# Nanobody mutations against a Lysobacter heavy-metal-associated domain

A lone arginine stands out among the mostly small side chains of this site on a heavy-metal-associated domain-containing protein from Lysobacter. All structures and binding effects here are predictions and may be mistaken.

Target sequence: MEFTIPVFRPDPDLDRIGEVLRSVDPAAVVDLHDGRLRVAGAFDLPSLVAALGAAGHEVALDQVSQLPSVCCGSCSG

Starting nanobody: QLQLVESGGGLVQAGGSMRLSCAASRNIIHLEVGWHRQAPGKQRELVAKIFFAVTDYADSVKGRFTISRDNTKNTVYLQMNSLKVEDTAVYYCAALDYLLRRTYWGQGTQVTVSS

Computed backbone of the complex, before any changes:
């Protein structure tokens, strides 16, 4: 799953955010793209918000956007 | 609606060890739990905190104190080794809920380190 989170300060600590996210999901990744954080991982929204807050990036649940899943080769199931 | 109960405090000689426990009234897996302390005449300061497997420590206790959690018992521990007189304080357990933006505090437990 992929999520987009607004950034309210010019230099979010991606190393710290990634560290905390990986404590929840070891395969999680984060980057900064077009002024927003992109997070990939197996999160429900409460867990993602809690992890971001613990990493120093407090956001509300309604500020997090979940992107649709992208399928290749088996989307029709 | 979360209750935190600290235990394990008391009197210990300098150089000794002590383990504090913070028992929670419900599941705390998604909360950031920490220990704070307040010595007489000083402001309350963070000692250690834990969220999932990520821990942080104040510089003054790093290498001497270890925070851990047991989710099956809804309990967080602070193992304090090589205690110094300056570690004397009331130790408070705190849990921070980033979803509700609330902090819950215990009533505190006294730790006294004698020389």
């Amino acid at each position: 799953m992929e999520f987009t989170i607004p950034v309210f300060r010019p230099d979010p600590d991606l190393d710290r955010i990634g560290e905390v996210l990986r404590s929840v999901d070891p395969a999680a990744v984060v980057d900064l793209h077009d002024g927003r954080l992109r997070v990939a991982g197996a999160f429900d929204l409460p867990s993602l918000v809690a992890a971001l807050g613990a990493a120093g990036h407090e956001v509300a649940l309604d500020q997090v956007s979940q992107l649709p899943s992208v399928c290749c080769g088996s989307c029709s199931g | 609606q979360l209750q935190l109960v600290e235990s394990g405090g008391g009197l210990v000689q300098a150089g000794g060890s002590m383990r504090l426990s913070c028992a929670a009234s419900r599941n705390i897996i998604h909360l950031e739990v920490g220990w704070h302390r307040q010595a007489p005449g000083k402001q309350r300061e963070l000692v250690a905190k834990i969220f999932f497997a990520v821990t942080d420590y104040a510089d003054s206790v790093k290498g001497r104190f270890t925070i851990s959690r047991d989710n099956t018992k809804n309990t967080v521990y602070l193992q304090m080794n090589s205690l110094k007189v300056e570690d004397t304080a009331v130790y408070y357990c705190a849990a921070l809920d980033y979803l509700l933006r609330r902090t819950y505090w215990g009533q505190g437990t006294q730790v006294t380190v004698s020389s």

Numbering runs sequentially along each chain, with no antibody scheme. The arginine, target R16, forms a salt bridge with nanobody D56 and lies near the like charge of nanobody K49. CDR2 rests against the target's helices, and CDR3 reaches across to an adjoining loop. Every mutation is in the nanobody, and each mutant is compared with the current lead, initially the starting design.

## F51R

F51 in CDR2 sits against target V20, A50, A51 and A54. With arginine here, the mutant ranks lower. No reliable binding pose emerges, probably because this nonpolar patch offers a buried charge no partner.

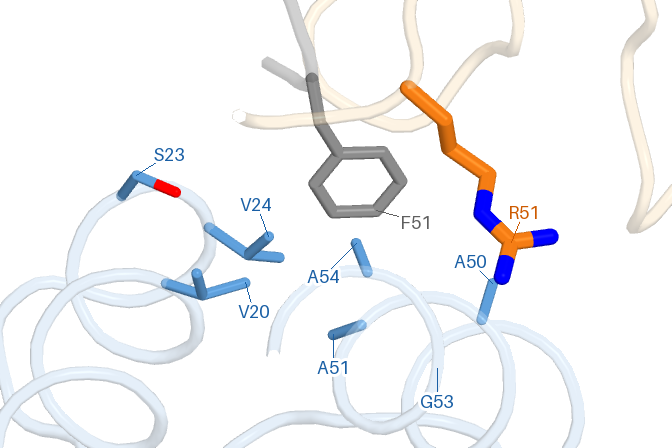
F51R near target V20, A50, A51 and A54, with the old side chain gray, the new one orange and target residues blue. In every panel, a dashed line is a polar contact in that particular model; the discussion ignores those that don't recur across predictions.

## F51Y

Tyrosine adds a hydroxyl to the ring covering that same valine and alanine patch. The modelled interface deteriorates, and the nanobody's placement becomes uncertain. The hydroxyl may lack either room or a hydrogen-bond partner.

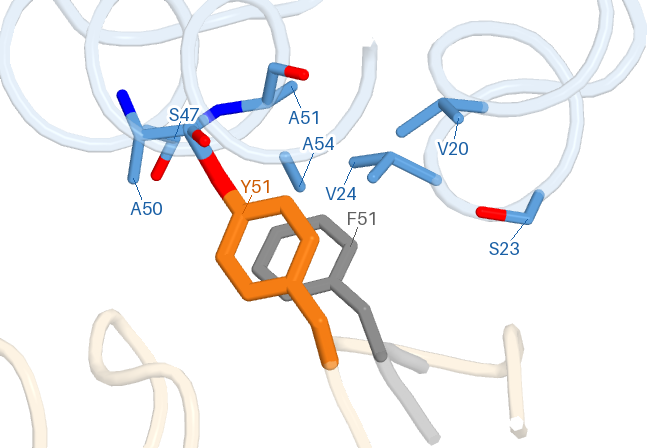
F51Y beside target V20, V24, A50, A51 and A54.

## L99W

L99 in CDR3 touches target P46, V49 and L61. Tryptophan is predicted to diminish binding. Its contacts cannot be assigned with confidence, but the double ring is plausibly too bulky for this spot.

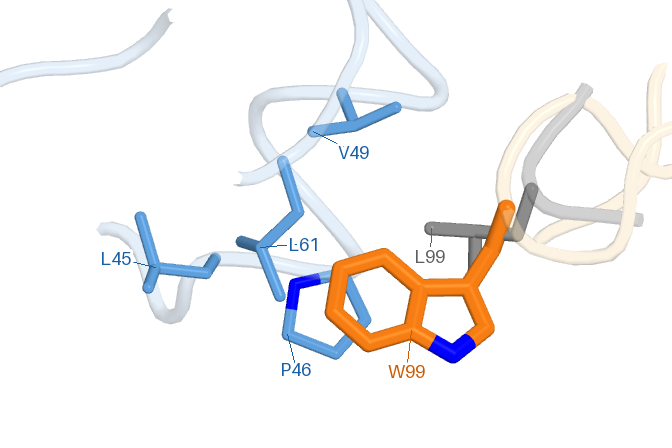
L99W with target L45, P46, V49 and L61.

## F51P

Proline replaces the phenyl ring that meets target V20 and the three alanines. This mutant is inferior by the score and has no dependable pose. Proline likely leaves the patch uncovered, and it may also distort the CDR2 backbone.

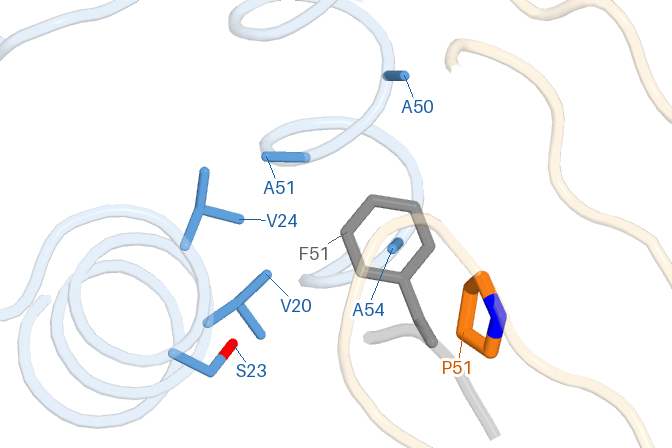
P51 and the original F51 near target V20, A50, A51 and A54.

## R101S

R101 in CDR3 only grazes target V59 and A60. Serine leaves the ranking about the same, and the starting design remains the current lead. S101 makes no lasting contact. Elsewhere, nanobody K49 is no longer close to target R16, and nanobody V54 loses target E19. The arginine at 101 seems to contribute little.

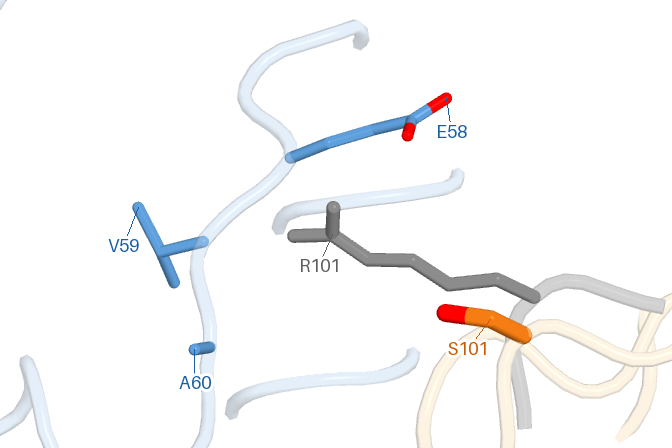
R101S beside target E58, V59 and A60.

## Y98N

Y98 in CDR3 lies on target G53, A54 and E58 and hydrogen-bonds to the G53 backbone. With asparagine, the modelled interaction gets weaker and the docking is unresolved. Glycine leaves a flat stretch of helix exposed, which a ring probably covers better than a short amide.

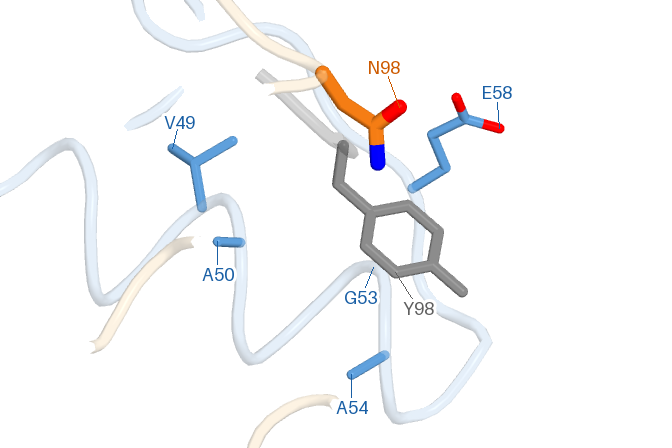
Y98N near target G53, A54 and E58.

## Y98Q

Glutamine puts a longer amide in place of the ring over target G53 and A54. The mutant ranks lower, with no trustworthy pose. Extra reach and hydrogen-bonding groups apparently cannot replace an aromatic face.

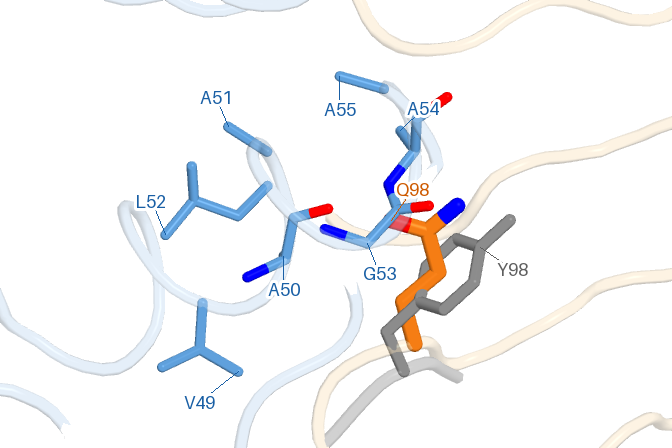
Y98Q laid onto the earlier design's pose, with target A50, G53 and A54.

## Y98S

Serine keeps a hydroxyl but removes the ring touching target G53, A54 and E58. The modelled interface deteriorates, leaving the complex poorly defined. So short a side chain presumably cannot carry its hydroxyl to the target backbone.

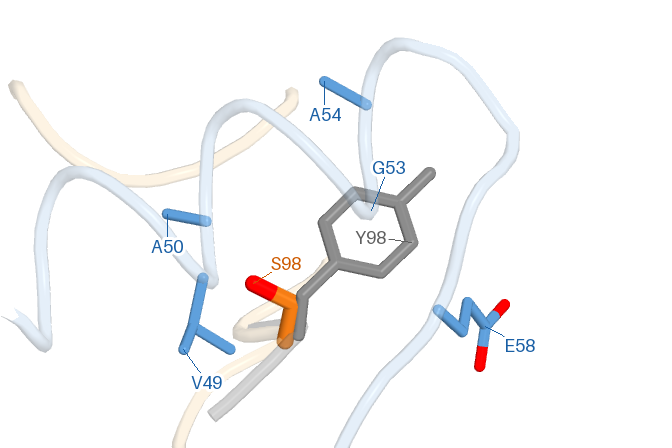
Y98S superimposed on the earlier design's pose, near target G53, A54 and E58.

## F52Y

F52 in CDR2 leans on target S23 and V24. Tyrosine is predicted to boost binding, and this mutant becomes the current lead. Y52 keeps both partners, while nanobody E32 gains a contact with target A54. No new hydrogen bond appears, so the cause is unclear, though a polar tip may suit a partly exposed position.

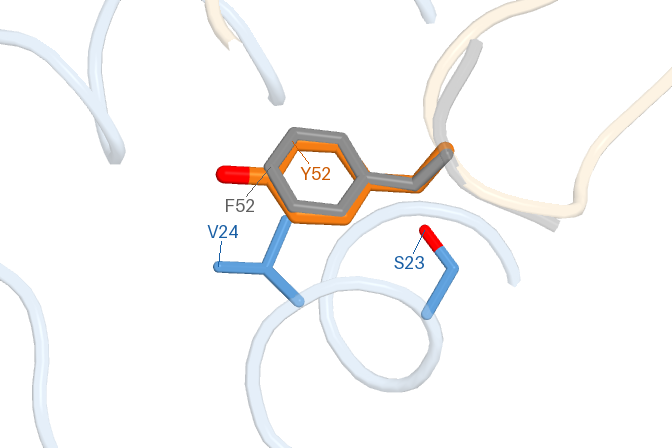
F52Y against target S23 and V24.

## R101L

In the current lead, R101 brushes target E58 and V59. Leucine makes no appreciable difference to the ranking and is not kept. It just skims E58, suggesting that there is little nonpolar surface within reach.

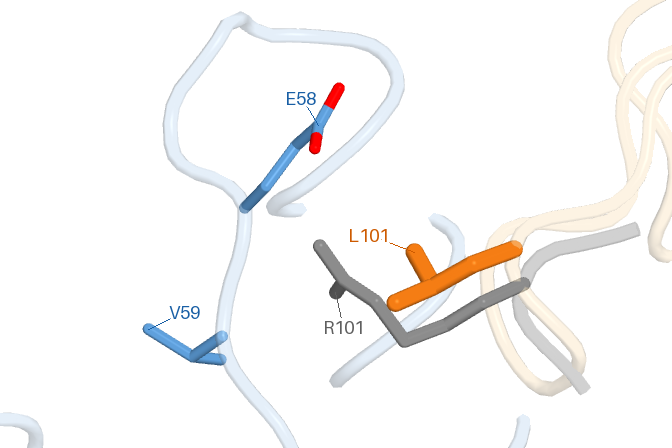
R101L beside target E58 and V59.

## L99V

L99 now contacts target P46 and L61. With valine the modelled interface improves, and L99V joins F52Y in the current lead. V99 meets both residues and target V49 as well. Taken with the tryptophan result, this suggests that a compact hydrophobic group fits the patch more easily than a large one.

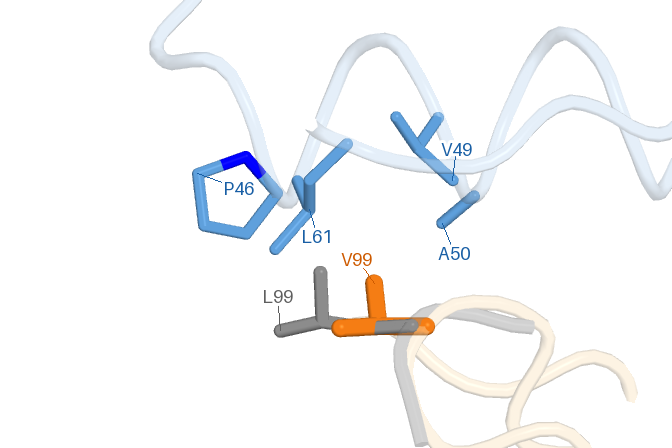
L99V among target P46, V49, A50 and L61.

## Y98T

Here Y98 covers target A50, G53, A54 and E58, still bonded to the G53 backbone. Threonine ranks far lower, and the nanobody cannot be placed reliably. Like the other small polar replacements, it probably lacks the breadth to cover this surface.

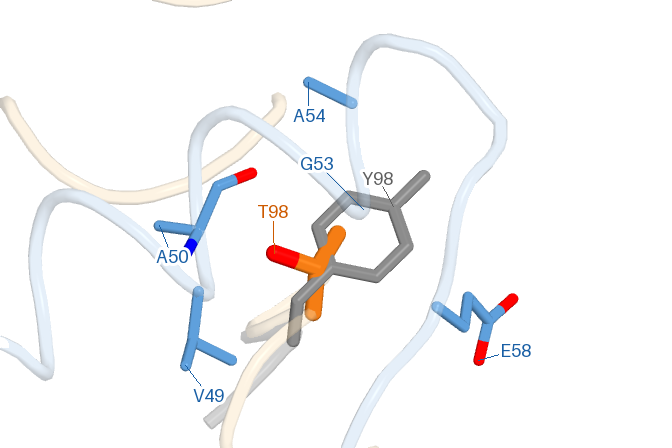
Y98T overlaid on the earlier design's pose, with target A50, G53, A54 and E58.

## H30N

H30 in CDR1, hydrogen-bonded to target S47 at the start, makes only glancing contact with S47 and A50 in the current lead. With asparagine the modelled interaction gets much stronger, and H30N is carried forward. N30 settles against S47. A smaller polar group may fit better beside the helix, but this modest contact change does not explain so large a gain.

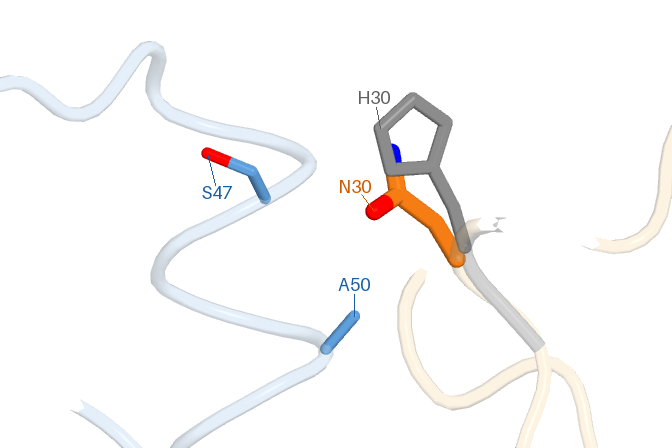
H30N next to target S47 and A50.

## Y52N

Y52 spans target S23 and V24. The asparagine mutant is inferior by the score. N52 touches and hydrogen-bonds to S23 but loses V24, while nanobody N30 picks up target A50. The new bond apparently fails to repay the lost nonpolar packing.

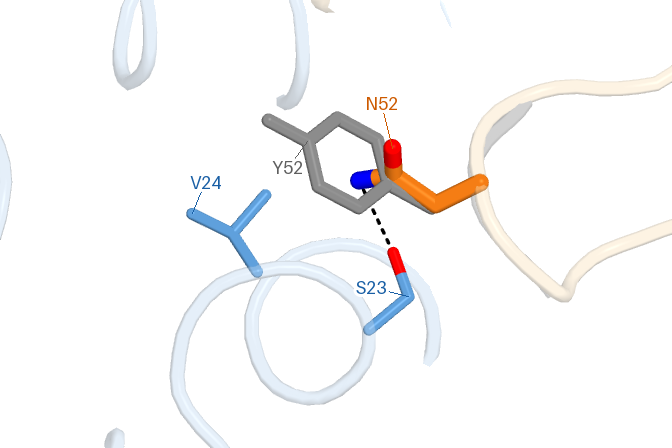
Y52N with target S23 and V24.

## R101F

R101 now rests on target A60. Phenylalanine ranks about level, so arginine stays. The ring makes only light contact with target E58, V59 and A60, and nanobody Y98 loses its bond to the target G53 backbone. That loss hints that Y98's packing may matter more than its hydrogen bond.

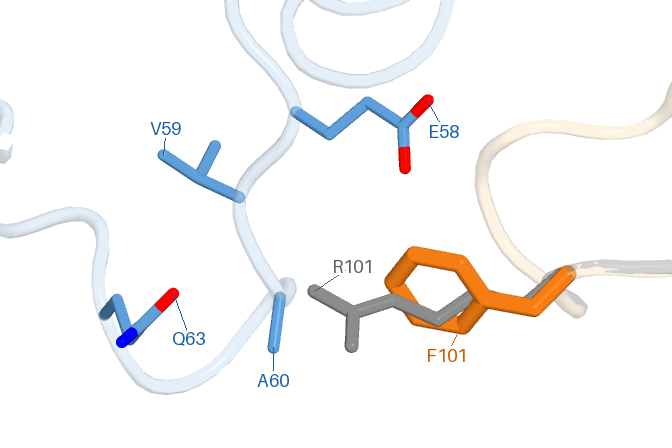
R101F near target E58, V59, A60 and Q63.

## V54H

Nanobody V54 in CDR2 lies against target E19 and V20. Predicted binding is essentially unchanged with histidine, and valine is retained. H54 touches the same pair, so this position probably has room to spare.

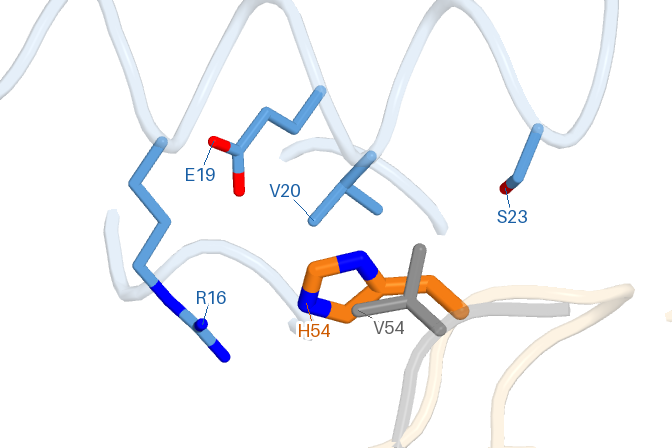
V54H beside target R16, E19, V20 and S23.

## Y52R

Arginine replaces the tyrosine lying across target S23 and V24. The mutant roughly ties with the current lead and is not adopted. R52 holds both contacts, and nanobody N30 gains target A50. Like tyrosine, arginine combines a polar end with enough length to reach V24, which may be what this position prefers.

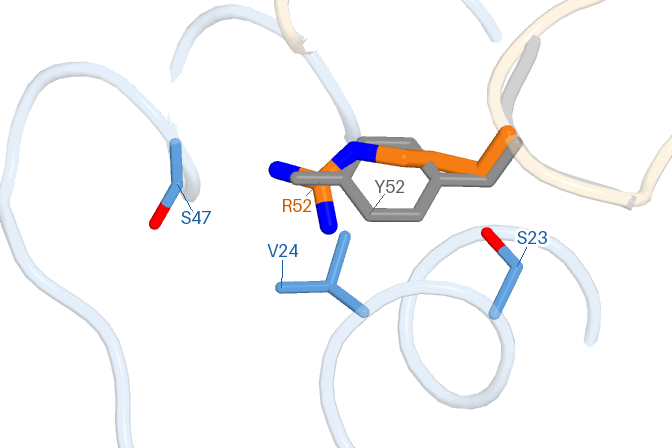
Y52R near target S23, V24 and S47.

## The final design and what the target favors

The best design overall is H30N/F52Y/L99V. It ranks far higher than the start, and its interface is predicted with confidence.

Final nanobody: QLQLVESGGGLVQAGGSMRLSCAASRNIINLEVGWHRQAPGKQRELVAKIFYAVTDYADSVKGRFTISRDNTKNTVYLQMNSLKVEDTAVYYCAALDYVLRRTYWGQGTQVTVSS

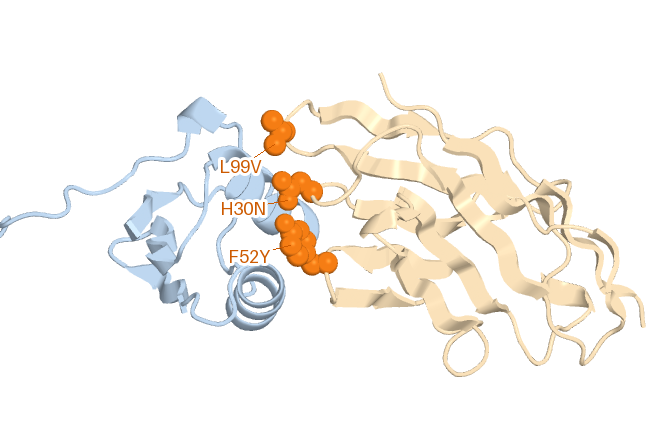
The whole final complex, with the target pale blue, the nanobody pale orange and the H30N/F52Y/L99V side chains as orange spheres.

The predictions favor two aromatic anchors on the nanobody. F51 covers target V20, V24, A50, A51 and A54, while Y98 lies over target G53, A54 and E58. Around them, the models prefer a compact valine at 99 for target P46, V49 and L61, and asparagine over histidine at 30 beside target S47. At 52 they favor a long side chain with a polar tip, tyrosine or arginine, that reaches both target S23 and V24.

Nanobody positions 54 and 101 tolerate the replacements tried. The salt bridge from nanobody D56 to target R16 persists, although no mutant tests its worth. The predictions argue against charge, a hydroxyl or proline at 51, smaller polar residues at 98, tryptophan's bulk at 99, and shortening 52 to gain a hydrogen bond at the expense of packing.